# How do substitutions affect a minibinder against a Nitrososphaera putative cyclase/dehydrase?

The starting design is a 68-residue, three-helix minibinder that lies against a helix and nearby loops of its target, a putative cyclase/dehydrase from Nitrososphaera.

Target: MRRFSHAFAVDAPIDRVWAFYTDIGHLEIITPPEMGLKVVRCTTGRQLAEGTEVWLEGNLVVKSRWHSRITRLQPYVYVDEMLEGRFRVWKHTHSFEKAGSGTKVIDEIEYELQYGPLGKMLEGYAEKQLAKIFAHRKDATIKALR

Starting design: MLSWDELMDKINRLESRKDKRKVFQDYLNEVDAQLAEMKRKGGPDYVALRKVVLKGDRETRRELFGEN

Predicted complex (target, then binder):
């Protein structure tokens, strides 16, 4: 089991940031283009809710499809967990906190790949990929909410 | 099998470039054995994982030894 954490501040009110992140149409904007991320299906349209299920395609470790569920969603926290895919464990907690007139965006991920011994050796690669994703996410969020 | 962090810890304790290369090569041989096992079992991700490993090998070699 590995953990990844990332946080940044954006100069926008918390309700605006919350609305931005809970609209799945923005997921592709905040994801690096080289991942080729596509939302294949979302059971609640654009608006995420507790119990929403999402089918995604992209290249996090390998090009693959995965199926996730929003297992908790209550302002200002939501959690997605992978039901089927290349991770044996994937639990991503998205948290938002007021920071003066702006918002602190916090991401915490618990993860484990399915590939047995190969998965252990690939954890360093996976961590590097996550770091790139969240560096891009920070920049894209700031730009989108100017 | 060593995790990435365990490999880097082991290599960073070594003084000799030659010893660092030996440890890295042993690690790569273990990786190759695991990929061969996945290929033998017919895993769907073999081709993609091999590409990731080869890319990672080049990046790590560059990081450790300044080479491609």
């Amino acid at each position: 089991m590995r953990r990844f954490s990332h946080a940044f501040a954006v100069d926008a009110p918390i309700d605006r940031v919350w609305a931005f992140y809970t609209d799945i149409g923005h997921l592709e904007i905040i994801t690096p283009p080289e991942m080729g991320l596509k939302v294949v299906r979302c059971t609640t349209g654009r608006q995420l809710a507790e119990g929403t299920e999402v089918w995604l395609e992209g290249n996090l470790v390998v090009k693959s499809r995965w199926h996730s569920r929003i297992t908790r969603l209550q302002p200002y926290v939501y959690v997605d967990e992978m039901l089927e895919g290349r991770f044996r464990v994937w639990k991503h907690t998205h948290s938002f906190e007021k920071a003066g007139s702006g918002t602190k965006v916090i991401d915490e991920i618990e993860y484990e790949l399915q590939y047995g011994p190969l998965g252990k050796m690939l954890e360093g690669y996976a961590e590097k990929q996550l770091a790139k994703i969240f560096a891009h996410r920070k920049d894209a969020t700031i730009k989108a909410l100017r | 099998m060593l995790s990435w962090d365990e490999l880097m810890d082991k290599i960073n304790r070594l003084e000799s470039r030659k010893d660092k290369r030996k440890v890295f090569q042993d690690y790569l041989n273990e990786v190759d054995a695991q990929l061969a096992e996945m290929k033998r079992k017919g895993g769907p991700d073999y081709v993609a994982l091999r590409k990731v490993v080869l890319k990672g090998d080049r990046e790590t070699r560059r990081e450790l030894f300044g080479e491609n």

Binder helices 2 and 3 cover a largely hydrophobic surface that includes target V62, Y115, L118, M121 and Y125. Binder D5, E6 and D45 form salt bridges with target R2, K120 and R86, respectively. All structures and outcomes here are computed rather than measured.

## 1. V53L

Binder V53, in helix 3, rests against target M121. Is the predicted effect of V53L on affinity positive, negative or null?

Result: Null. Leucine also reaches target L122, but valine apparently serves as well, and it stays.

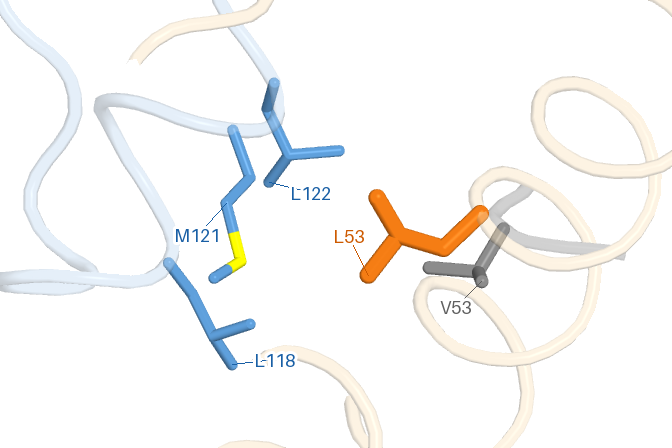
V53L, with the old side chain gray, the new one orange, and target L118, M121 and L122 blue. In every panel, a dashed line is a polar contact in that particular model; the text counts only contacts that most of the models share.

## 2. L49Y

Binder L49, in helix 3, sits against target V62 and Y115. How does L49Y change predicted binding?

Result: It erodes binding severely, and the mutant cannot be placed reliably. Tyrosine is probably too bulky or polar for this hydrophobic site.

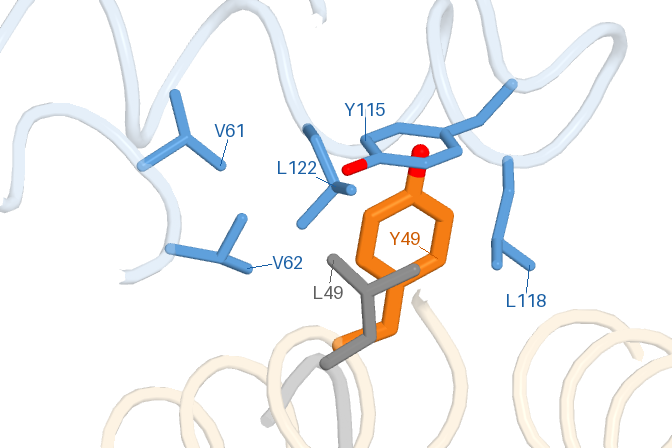
L49Y laid onto the earlier design's pose, with target V61, V62, Y115, L118 and L122.

## 3. A48F

Binder A48, in helix 3, touches target V62. Is the A48F mutant expected to keep, gain or lose binding?

Result: Likely to lose binding. Its placement is uncertain, but a phenyl ring may not fit where a methyl group does.

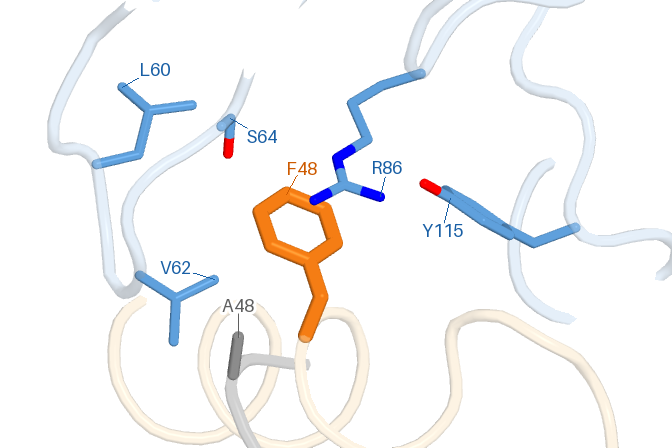
A48F with target L60, V62, S64, R86 and Y115.

## 4. Q34G

Binder Q34, in helix 2, lies against target P117 and L118. Does Q34G weaken or strengthen the modelled grip?

Result: Neither, so Q34 stays. Glycine only grazes target L118, while binder Y27 gains a contact with target M121 that may compensate.

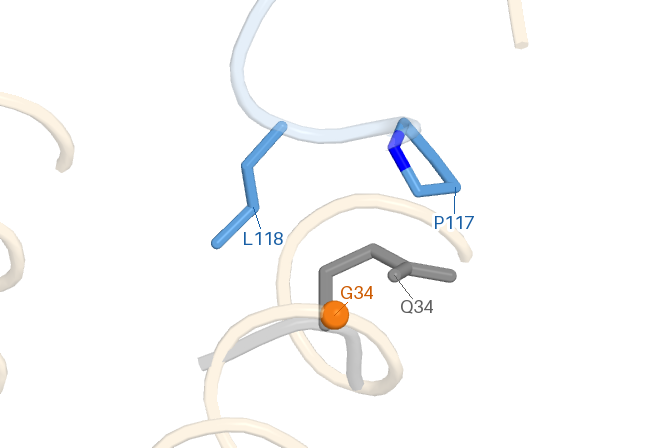
Q34G with target P117 and L118.

## 5. D45M

Binder D45, in helix 3, nestles against target R86 and Y115, forming a salt bridge with the first and a hydrogen bond with the second. Is the computed effect of D45M on affinity positive, negative or null?

Result: Strongly negative, with no dependable bound arrangement. Methionine cannot replace the carboxylate's polar interactions, which likely explains the loss.

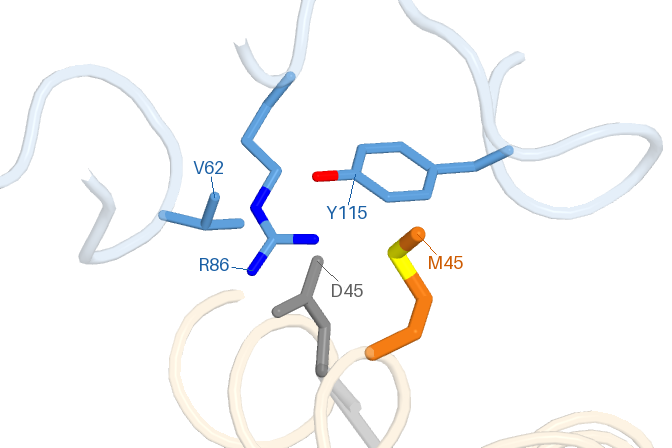
D45M with target V62, R86 and Y115.

## 6. S16D

Binder S16, in a loop, makes no consistent target contact. What does S16D do to predicted binding?

Result: It leaves binding about as is, probably because aspartate also sits away from the target. Serine stays.

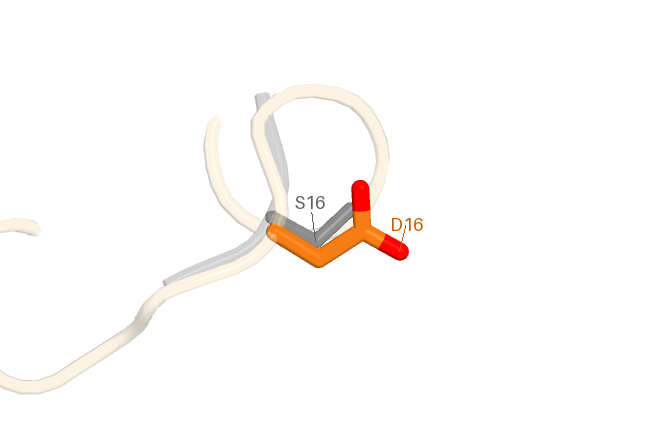
S16D, with the old binder laid onto the new pose and no target residue close enough to draw.

## 7. D57L

Binder D57, in helix 3, has no stable partner on the target. Is the D57L mutant expected to keep, gain or lose binding?

Result: Likely to gain binding, and it becomes the running best. Leucine meets target M121, although binder M1 loses its backbone hydrogen bond to target K120. A nonpolar side chain probably suits the target's methionine better than a charge does.

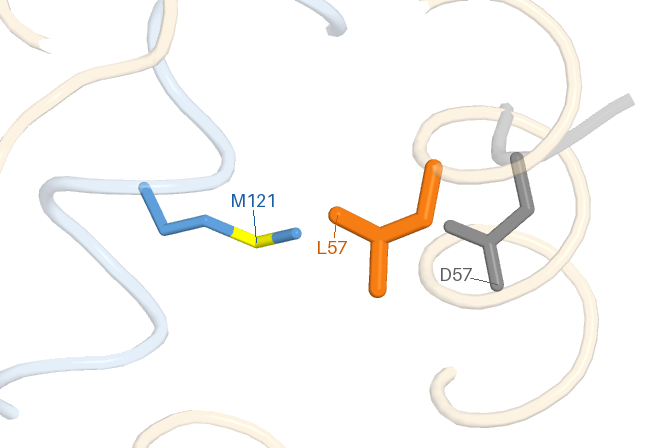
D57L with target M121.

## 8. D45E

Binder D45 holds target R86 and Y115 through its carboxylate. Does D45E, one carbon longer, weaken or strengthen the predicted grip?

Result: It weakens it. Glutamate keeps the salt bridge and hydrogen bond but leans on target V62 in place of Y115. This suggests that reach matters as well as charge.

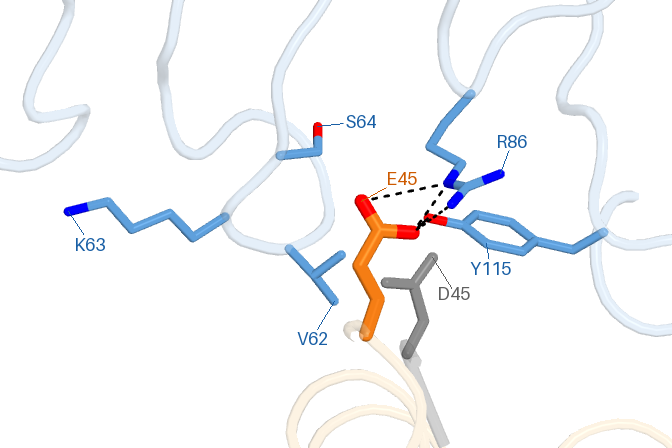
D45E with target V62, K63, S64, R86 and Y115.

## 9. E6D

Binder E6, in helix 1, forms a salt bridge with target K120. Is the modelled effect of E6D on affinity positive, negative or null?

Result: Null, so E6 stays. The bridge disappears, as do the contacts of binder D5, L35 and L57 with target R2, L118 and M121, respectively, while binder W4 reaches target L122. The contacts do not explain why these losses cost so little.

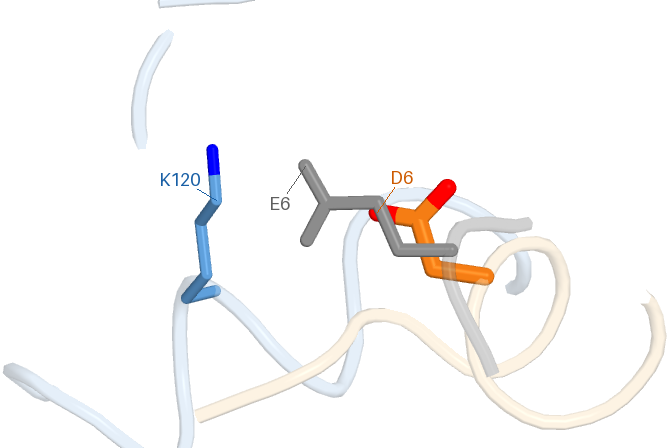
E6D with target K120.

## 10. D45F

Binder D45 pairs with target R86 and hydrogen-bonds to target Y115. How does the aromatic substitution D45F change predicted binding?

Result: It erodes binding sharply, leaving the placement unresolved. The ring presumably sacrifices both polar interactions and may crowd the site.

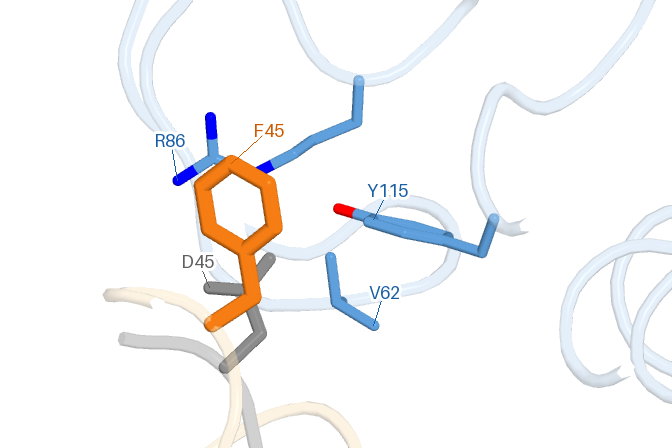
D45F with target V62, R86 and Y115.

## 11. L57M

In the running best, binder L57 touches target M121. Is the L57M mutant expected to keep, gain or lose binding?

Result: Likely to keep it. Methionine makes the same contact, suggesting that either hydrophobic side chain will do. Leucine stays.

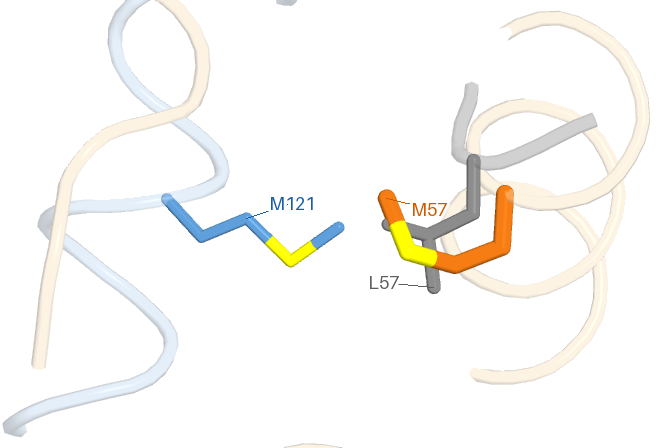
L57M with target M121.

## 12. D45T

D45T puts a small, neutral, polar residue where the binder's aspartate engages target R86 and Y115. Does it weaken or strengthen the computed grip?

Result: It weakens it greatly, and no trustworthy pose emerges. A hydroxyl apparently cannot stand in for the carboxylate, so D45 stays.

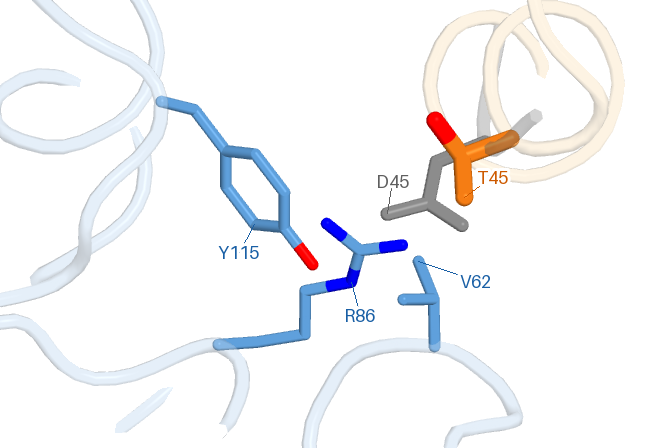
D45T with target V62, R86 and Y115.

## 13. M38L

Binder M38, in helix 2, contacts target Y115 and L118. Is the predicted effect of M38L on affinity positive, negative or null?

Result: Null, so M38 stays. Leucine retains only target L118, while binder W4 picks up target L122, perhaps an even trade.

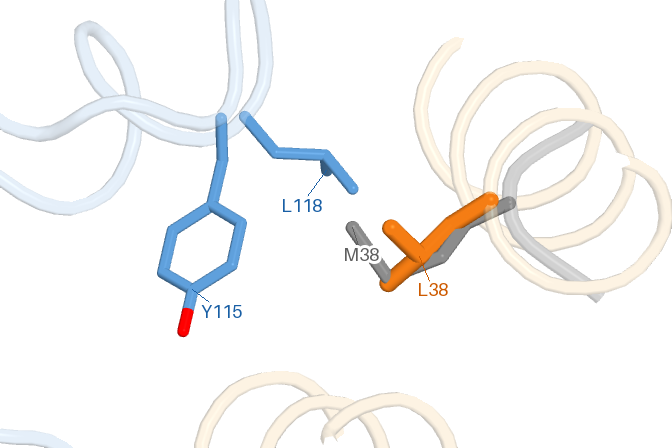
M38L with target Y115 and L118.

## 14. L2I

Binder L2, in the opening loop, just brushes target M121. How does L2I change modelled binding?

Result: It leaves binding much as it is. Isoleucine skims target K120 and M121, and binder L35 loses contact with target L118. Position 2 seems peripheral, and leucine stays.

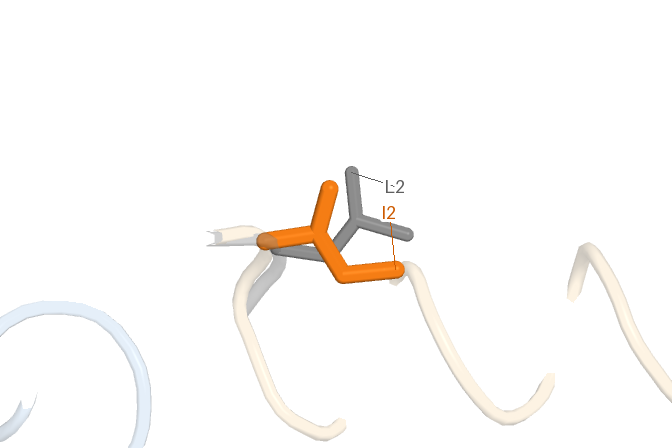
L2I, with no target residue close enough to draw.

## 15. P44Q

Binder P44, in the loop before helix 3, grazes target R86. Is the P44Q mutant expected to keep, gain or lose binding?

Result: Likely to keep it. Glutamine's contact with target R86 is similarly faint, probably too faint to matter. Proline stays.

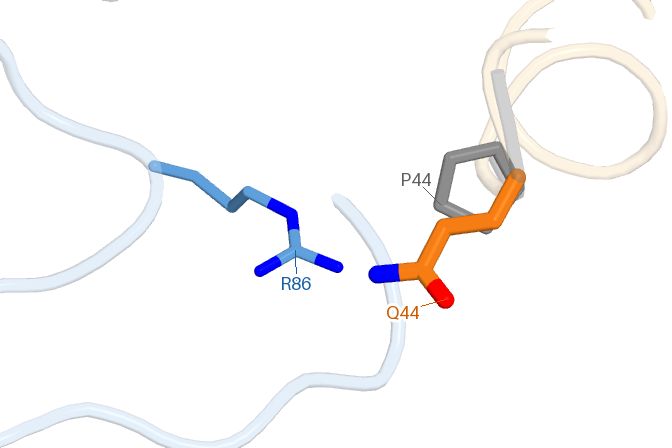
P44Q with target R86.

## 16. G43H

Binder G43, in the same loop, makes no lasting target contact. Does G43H weaken or strengthen the predicted grip?

Result: It strengthens it, and H43 joins L57 in the running best. Histidine settles against target Y115, likely covering aromatic surface that glycine cannot reach.

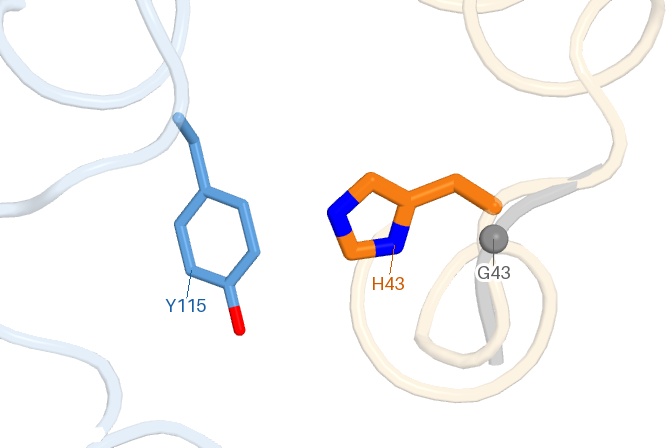
G43H with target Y115.

## 17. G56V

Binder G56, in helix 3, has no regular contact with the target. Is the computed effect of G56V on affinity positive, negative or null?

Result: Strongly positive, and the mutant becomes the running best. Valine meets target M121, L122 and Y125, and binder V52 now reaches target L122 too. Valine probably fills a hydrophobic gap, and replacing glycine may also steady the helix.

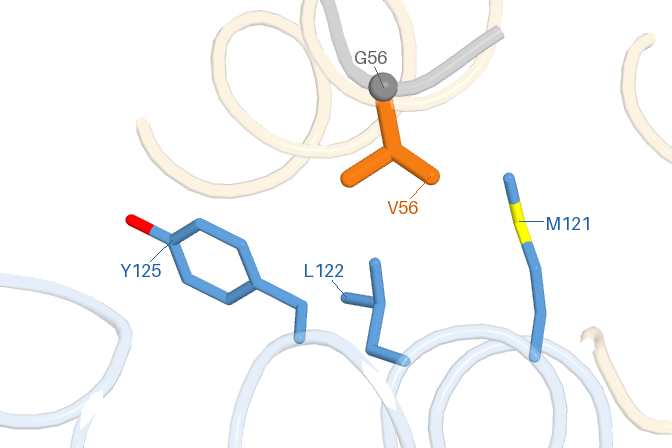
G56V with target M121, L122 and Y125.

## 18. L35R

Binder L35, in helix 2, leans on target L118. How does L35R change predicted binding?

Result: It erodes binding, so L35 stays. Arginine still touches target L118, but binder L49 loses that partner and binder V52 loses target L122. A long, charged side chain may unsettle the neighbouring hydrophobic packing.

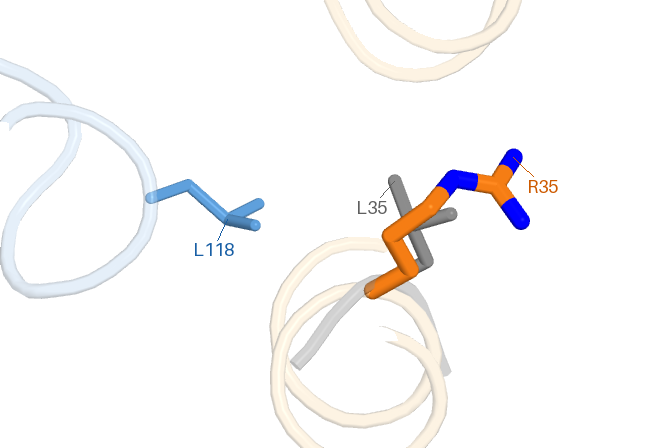
L35R with target L118.

## What does this target want from a binder?

The best design overall carries G43H/G56V/D57L. It is predicted to bind far better than the start, with a confidently modelled interface.

Final design: MLSWDELMDKINRLESRKDKRKVFQDYLNEVDAQLAEMKRKGHPDYVALRKVVLKVLRETRRELFGEN

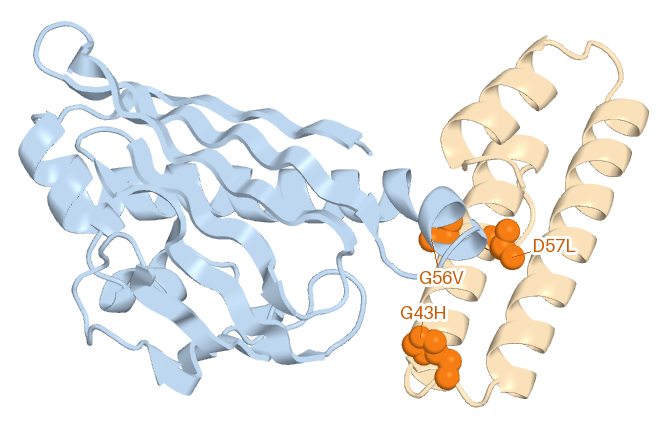
The final complex, with the target pale blue, the binder pale orange and the G43H/G56V/D57L side chains as orange spheres.

The predictions favor a continuous hydrophobic face on binder helix 3, where L49, V52, V53, V56 and L57 together cover target V62, Y115, L118, M121, L122 and Y125. Valine at binder position 56 brings the largest predicted gain. Position 53 accepts valine or leucine, and position 57 does better with leucine or methionine than with aspartate.

They also favor aspartate at binder position 45, facing target R86 and Y115, with histidine at binder position 43 against the same tyrosine. Glutamate at 45 does worse, and methionine, phenylalanine and threonine do far worse.

The other modelled choices to avoid in the binder are phenylalanine at 48, tyrosine at 49 and arginine at 35, where alanine, leucine and leucine fare better. The substitutions tried at binder positions 2, 6, 16, 34, 38 and 44 make little predicted difference.